# Ranking minibinder variants against an HTH MarR-type domain-containing protein

The target is an HTH MarR-type domain-containing protein.

Target sequence: MTASDDLLRLENQLCFALVTAARNVVALYRPILEPLGLTHPQYLVMLALWERSPRTLNDLAIDLAMEPATASPLVKRLETEGLVVRQRSSEDERRLEITLTPAGTALRDRAVDVPHQVMAAVGMGVDEIAALRDGLGPFAGRRPDLG

Starting minibinder: GLSPETVELVDRIAESAFAEFLDENGNLKVTKDADFFWFFDNAVMEADPLLYALGVEGLAEAVEYFRSLLEKFREEELAQ

Computed backbone of the complex, before any changes:
Amino acid sequence: MTASDDLLRLENQLCFALVTAARNVVALYRPILEPLGLTHPQYLVMLALWERSPRTLNDLAIDLAMEPATASPLVKRLETEGLVVRQRSSEDERRLEITLTPAGTALRDRAVDVPHQVMAAVGMGVDEIAALRDGLGPFAGRRPDLG
Amino acid sequence: GLSPETVELVDRIAESAFAEFLDENGNLKVTKDADFFWFFDNAVMEADPLLYALGVEGLAEAVEYFRSLLEKFREEELAQ
């Protein structure tokens, strides 16, 4: 194999590494999140709401780098599960806000173990995870404007 | 309405997503609602940025159509 052929090897491609790593990491969450009754995208929604609530659907979708149409069914099922409600804003009754219920707020106490369980499953500590995340900084964040 | 080209594109992405619900023998890996929604939520979350990056017109409608294909798959395959 020539030096040029090394550059074209699938195992040396950043895009392949990121896609496969993301899928493998998400798979590790399943046994960890199942006792909480959450899918992985629902967990991301809950993380955002535990950081700041109330929030509109659009604000939430922006932070999660998704379309409102993607976020809406996640929120609706979380509402059906009794973890959130959609309520009209006290400041603007035409605006719907997503608010944690008492059950949704209480779930946070059970979720504090999730990061520790994930670290154990991947075999990495806090500093190692942070270094990896920092290295991904150029590729991370909110949805880029591709227009 | 979605253009015929967008409909075909979403159909192909959905077919790829359906394969994730199947084992190597073509049998369903999911037998209950909790299994389905784990994969359903992941599939929609993956399709969203893909459709966005491909520059489809009517992105919200395309995502909704993709979801409807997964829901129809659930009704047809899990109701049996």

All structures and changes in binding described here are computed predictions, not laboratory measurements.

Trial 1. The binder mutant with tyrosine in place of Met45 and serine in place of Asp48 should bind far less avidly than the starting design, which remains the baseline until a variant improves on it. Both positions lie on helix 2. Tyr45 keeps methionine's packing and adds a hydrogen bond to the backbone of target Leu64. Ser48, however, gives up hydrogen bonds to the target's Glu67 backbone and Thr70 and a salt bridge to its Arg143, a likely source of harm.

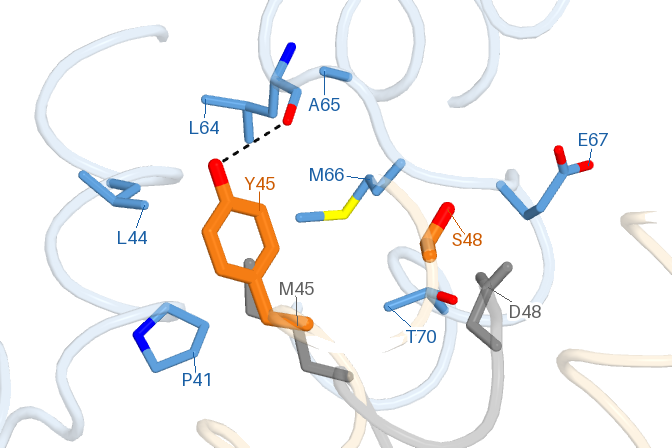
Tyr45 and Ser48 near target Pro41, Leu64, Glu67 and Thr70, with old side chains gray, new ones orange and target residues blue. These views use one predicted model apiece and draw its polar contacts as dashes; the discussion ignores those that don't recur across predictions.

Trial 2. As a variant of the baseline, the design with tryptophan in place of Asn42 and valine in place of Glu64 is a weaker predicted binder. On helix 2, Trp42 rests against target Arg23 and Val26, where asparagine made only glancing contact. On helix 3, Val64 largely loses glutamate's contact with target Ala69. Either the added bulk or the shorter reach could be responsible.

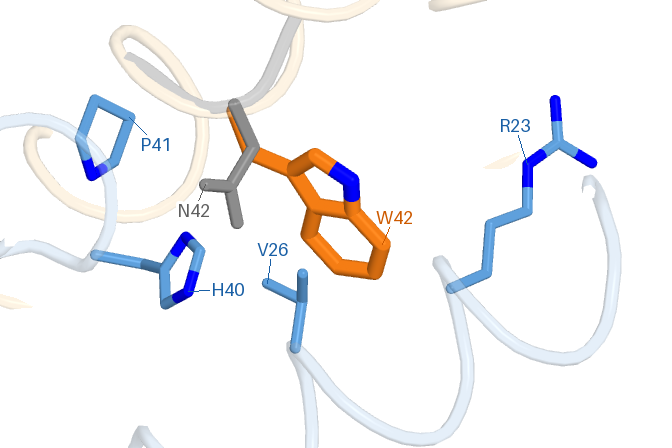
Tryptophan in place of Asn42, near target Arg23 and Val26.

Trial 3. Owing to leucine in place of Asn42 and threonine in place of Pro49, both on helix 2, the modelled complex weakens greatly. The original residues only graze the target, and the variant cannot be placed reliably, so contacts do not explain the loss.

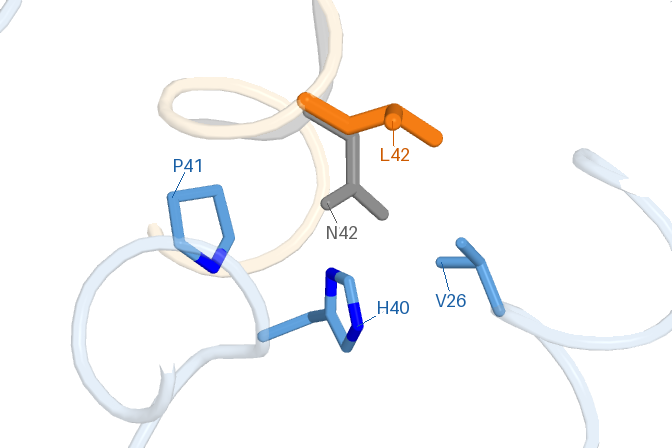
Leucine in place of Asn42, overlaid on the baseline pose near target Val26, His40 and Pro41.

Trial 4. It seems that glycine in place of Ala60 is inconsequential for predicted binding, and it is not kept. This helix 3 position just brushes target Glu67 and Ala69 with either residue, so the methyl group probably contributes little.

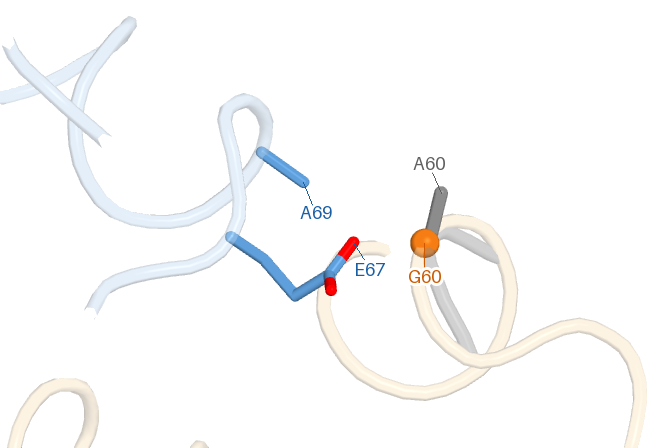
Glycine in place of Ala60, near target Glu67 and Ala69.

Trial 5. In the variant with isoleucine in place of Asp41 and asparagine in place of Pro49, the computed interaction is greatly weakened. From helix 2, Asp41 hydrogen-bonds to target Thr39 and forms a salt bridge with target Arg77. Isoleucine can do neither, which may explain why no dependable bound arrangement emerges, although replacing the proline could also matter.

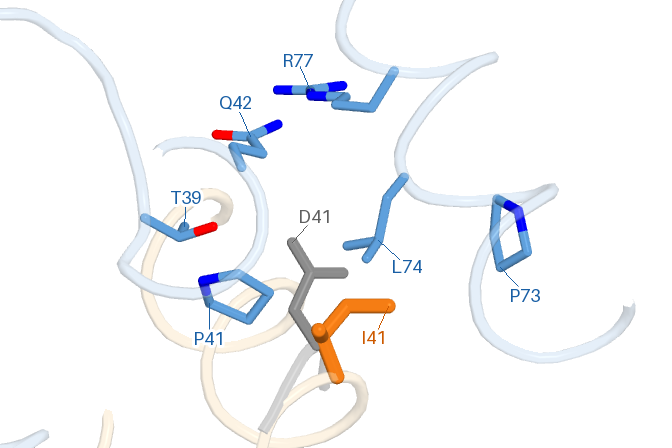
Isoleucine in place of Asp41, near target Thr39, Pro41, Leu74 and Arg77.

Trial 6. Binding is next assessed for glutamine in place of Arg67; the variant is predicted to bind more strongly and becomes the baseline. Arginine lay against target Pro73, whereas the shorter, neutral glutamine reaches from helix 3 to hydrogen-bond with the backbone of target Ala69. An amide plausibly suits this exposed backbone better. Binder Tyr52 also gains packing against target Pro144.

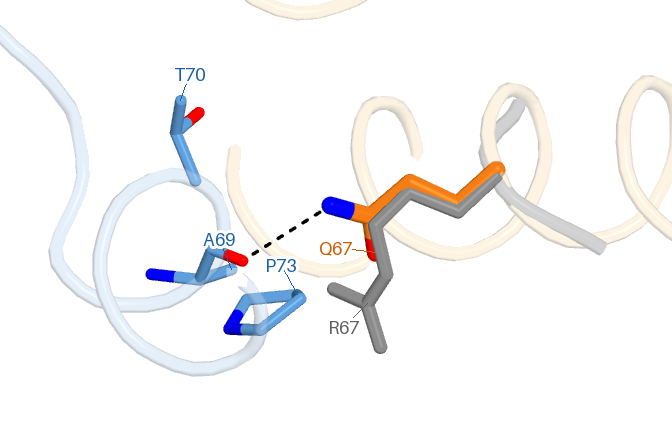
Glutamine in place of Arg67, near target Ala69, Thr70 and Pro73.

Trial 7. The mutant with leucine in place of Ala53 and phenylalanine in place of Leu59 should bind less avidly than the baseline. Position 53 stays marginal, while Phe59 on helix 3 covers target Ala69 as well as Glu67. Binder Val44 and Asp48 lose packing against target Thr70 and Glu67, respectively, suggesting that the extra bulk disturbs how helix 2 sits.

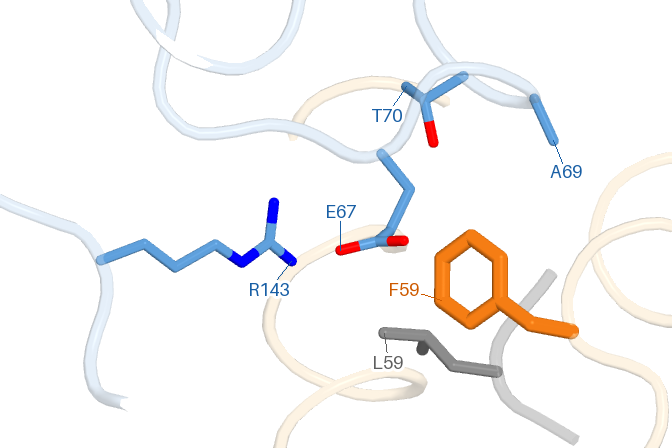
Phenylalanine in place of Leu59, near target Glu67, Ala69 and Thr70.

Trial 8. As a variant of the baseline, the design with serine in place of Val30 and glycine in place of Ala60 is a stronger predicted binder, and both mutations are carried forward. Loop position 30 makes no lasting target contact, and position 60 remains peripheral. Binder Glu64 gains packing against target Ala69 while Asp48 and Tyr52 lose some of theirs, so contacts offer no clear explanation. Gly60 was neutral earlier, but Ser30 is untested alone, so the credit goes to the pair.

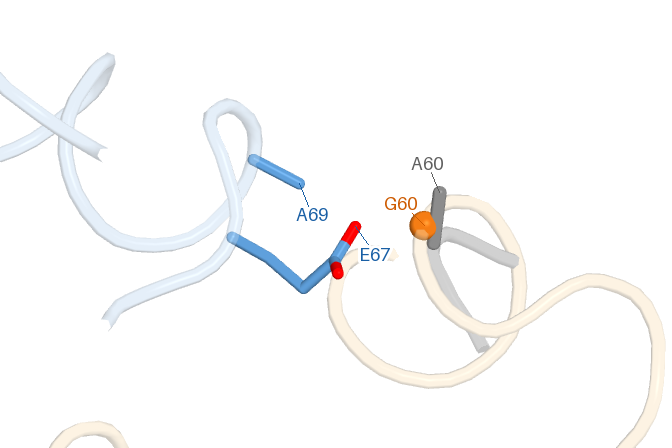
Glycine in place of Ala60, beside target Glu67 and Ala69.

Trial 9. Owing to proline in place of Asp48, the predicted complex weakens sharply, and the binder has no reliable placement. Proline cannot reproduce aspartate's hydrogen bonds to target Glu67 and Thr70 or its charge pairing with target Arg143. Lacking a backbone amide hydrogen, it may also distort helix 2.

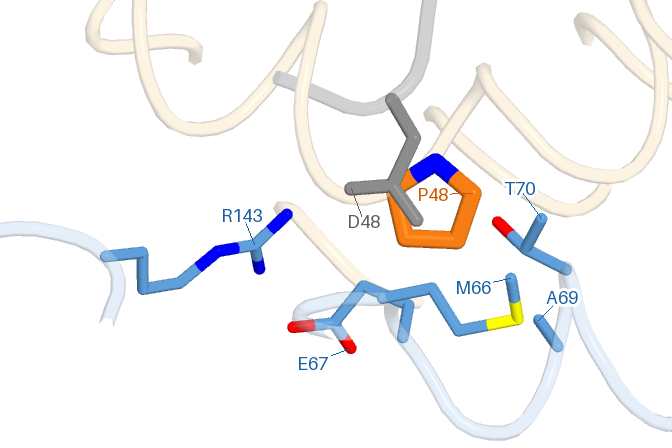
Proline in place of Asp48, overlaid on the baseline pose near target Glu67, Thr70 and Arg143.

Trial 10. It seems that asparagine in place of Leu59 and histidine in place of Val63 together make little difference to predicted binding, so the baseline stands. Asn59 lets go of target Glu67, while His63 picks up that residue and leaves target Thr70. Other contacts come and go, suggesting that this stretch of helix 3 can accommodate polar residues through small rearrangements.

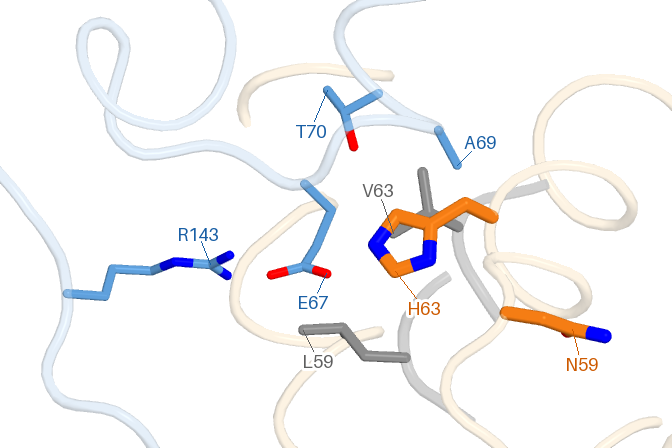
Asn59 and His63 near target Glu67, Ala69 and Thr70.

Trial 11. In the variant with serine in place of Asp48, the modelled interaction is weakened. Serine still hydrogen-bonds to target Thr70, but loses the target's Glu67 backbone bond, Arg143 salt bridge and Met66 packing. A small hydroxyl apparently does only part of the carboxylate's job. The larger loss in trial 1 hints that Tyr45 added harm there, though the baselines differ.

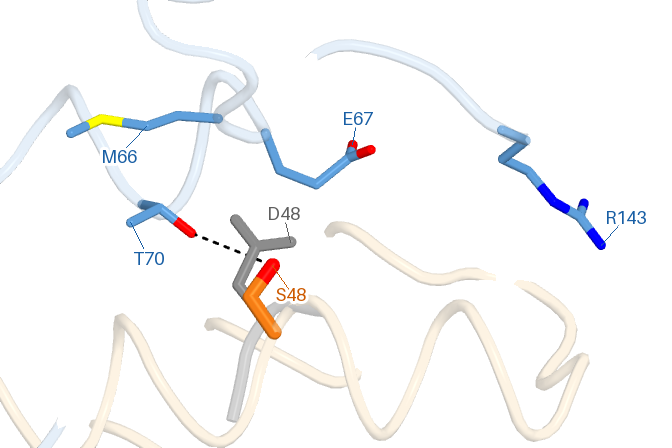
Serine in place of Asp48, near target Met66, Glu67, Thr70 and Arg143.

Trial 12. When binding is assessed for asparagine in place of Val63, the variant is expected to bind about as strongly as the baseline, which is retained. Valine's packing against target Ala69 and Thr70 fades, while binder Asp48 gains packing against that threonine and switches its salt bridge from target Arg143 to Arg142. The valine contacts therefore appear dispensable.

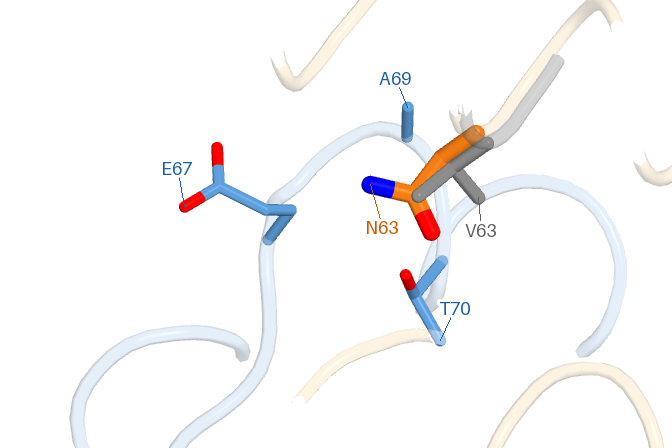
Asparagine in place of Val63, near target Glu67, Ala69 and Thr70.

Trial 13. The mutant with valine in place of Asp41 and methionine in place of Val63 should bind far less avidly than the baseline. Its position on the target is uncertain, but valine cannot supply aspartate's polar bonds to target Thr39 and Arg77. Since position 63 tolerates other residues, losing Asp41 is the likelier cause, though it is not isolated.

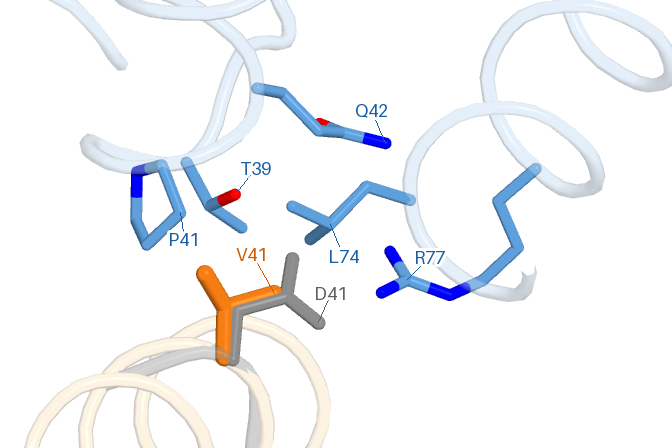
Valine in place of Asp41, overlaid on the baseline pose near target Thr39 and Arg77.

Trial 14. As a variant of the baseline, the design with arginine in place of Ala34 and arginine in place of Glu77 is a stronger predicted binder, and becomes the new baseline. On helix 2, alanine scarcely reached target Arg30, whereas binder Arg34 lies against target Glu34, plausibly helped by length and opposite charge. Binder position 77, on helix 3, has no persistent target contact, but its charge reversal could contribute indirectly.

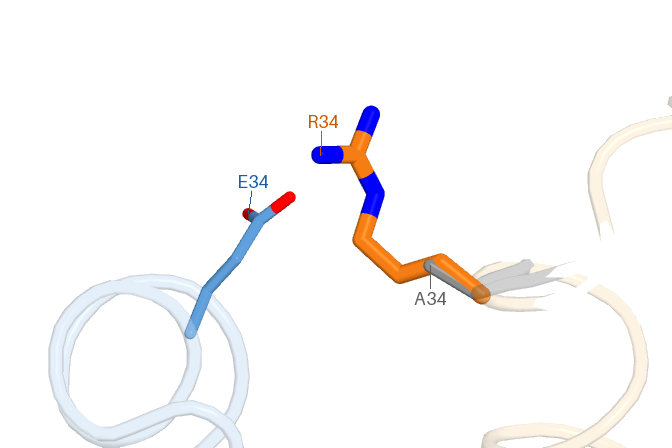
Arginine in place of binder Ala34, near target Glu34.

Trial 15. With histidine in place of Tyr52, the computed complex holds about as well as before, and the baseline is unchanged. Histidine, on helix 2, keeps the packing against target Arg143 and exchanges a hydrogen bond to the target's Pro144 backbone for contact with its Leu146. Either aromatic ring seems adequate against this loop.

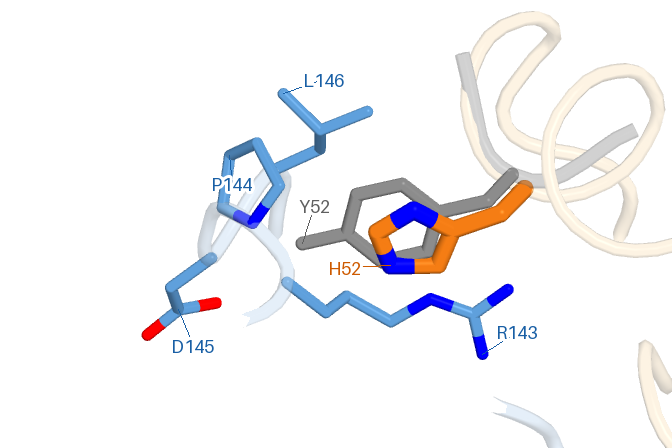
Histidine in place of Tyr52, near target Arg143, Pro144 and Leu146.

Trial 16. It seems that glycine in place of Phe37 is unfavorable to predicted binding. The phenyl ring lay against target Arg77, and glycine leaves almost nothing to meet that long side chain. Its flexibility may also loosen helix 2.

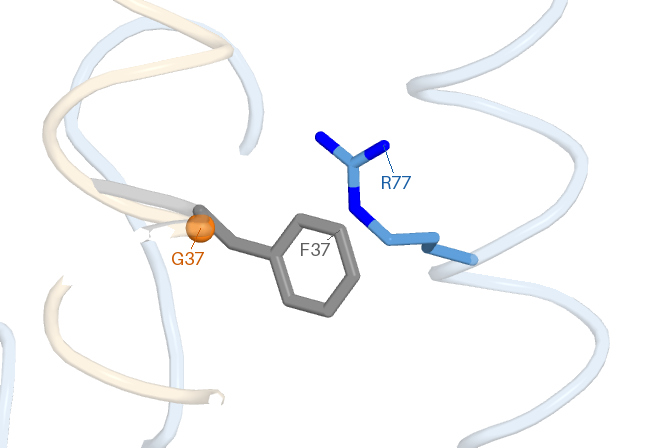
Glycine in place of Phe37, near target Arg77.

Trial 17. In the variant with tryptophan in place of Asp35 and tyrosine in place of Gln67, the predicted interaction is greatly weakened. Trp35, on helix 2, forfeits the salt bridge to target Arg30, and Tyr67 trades the hydrogen bond to target Ala69 for packing against target Pro73. New contacts elsewhere apparently cannot make up for the lost polar pairings, though neither mutation can be singled out.

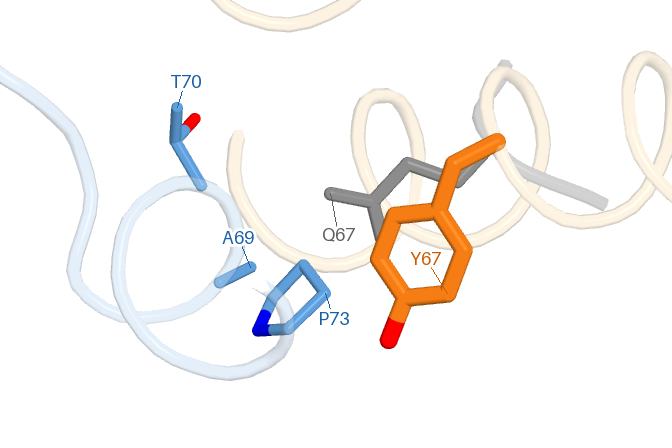
Tyrosine in place of Gln67, near target Ala69, Thr70 and Pro73.

Trial 18. Binding is assessed for tyrosine in place of Asp35 and asparagine in place of Leu59; the variant is expected to bind much less strongly than the baseline. Tyr35 touches target Arg30 but cannot pair with its charge. Asn59 hydrogen-bonds to target Glu67, yet binder Asp48 now sits close to that like charge, and binder Glu20 loses its salt bridge to target Arg23. Because Asn59 was tolerated in trial 10, suspicion falls mainly on losing Asp35.

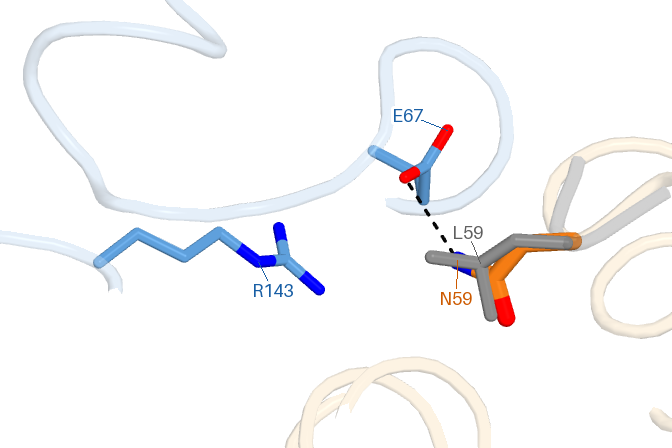
Asparagine in place of Leu59, near target Glu67 and Arg143.

Trial 19. The mutant with tyrosine in place of Asn42 and tyrosine in place of Gln67 should bind far less avidly than the baseline. Unlike asparagine, Tyr42 packs broadly against the target, including Val26 and Arg30, and hydrogen-bonds to its His40 backbone. However, binder Glu20 and Asp35 lose their salt bridges, and Tyr67 again lacks the bond to target Ala69. The added rings may displace more useful interactions than they supply.

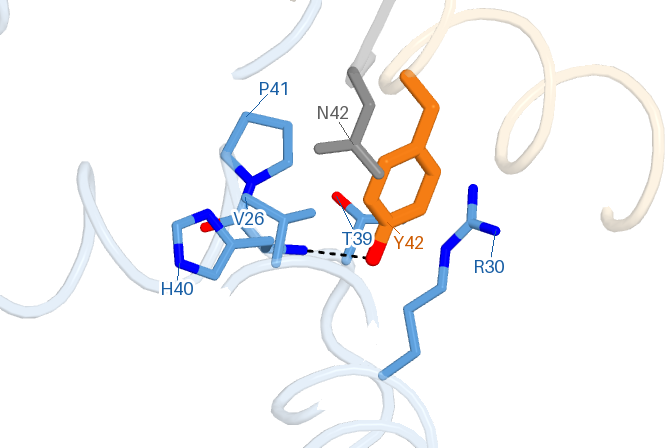
Tyrosine in place of Asn42, near target Val26, Arg30 and His40.

The best design overall comes from trial 14. It carries Ser30, Arg34, Gly60, Gln67 and Arg77, has a confidently modelled interface, and is predicted to bind far better than the start.

Final sequence: GLSPETVELVDRIAESAFAEFLDENGNLKSTKDRDFFWFFDNAVMEADPLLYALGVEGLGEAVEYFQSLLEKFREERLAQ

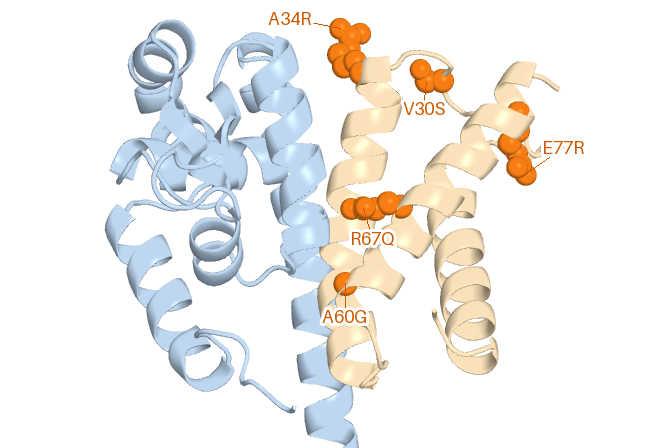
The final complex, with the target pale blue, the binder pale orange and side chains that differ from the start as orange spheres.

The predictions favor a binder whose helix 2 presents carboxylates to the target's basic and polar groups: Asp35 to target Arg30, Asp41 to target Thr39 and Arg77, and Asp48 to target Thr70 and the Glu67 backbone. Only Asp48 is tested alone, so its case is the firmest. They also favor the ring of Phe37 against target Arg77, and accept tyrosine or histidine at binder position 52. Binder Trp38, Val44 and Met45 supply hydrophobic packing, and Glu20 and Glu46 pair with target Arg23, although none of these is varied.

On helix 3, the predictions prefer glutamine at position 67 for its backbone hydrogen bond, while positions 59 and 63 allow some polar replacements. Binder Arg34 with Arg77, and Ser30 with Gly60, are favored as pairs. The changes to avoid are removing the interface aspartates, putting proline at 48 or glycine at 37, and, judging from combined mutations, adding bulky rings at 42, 59 or 67.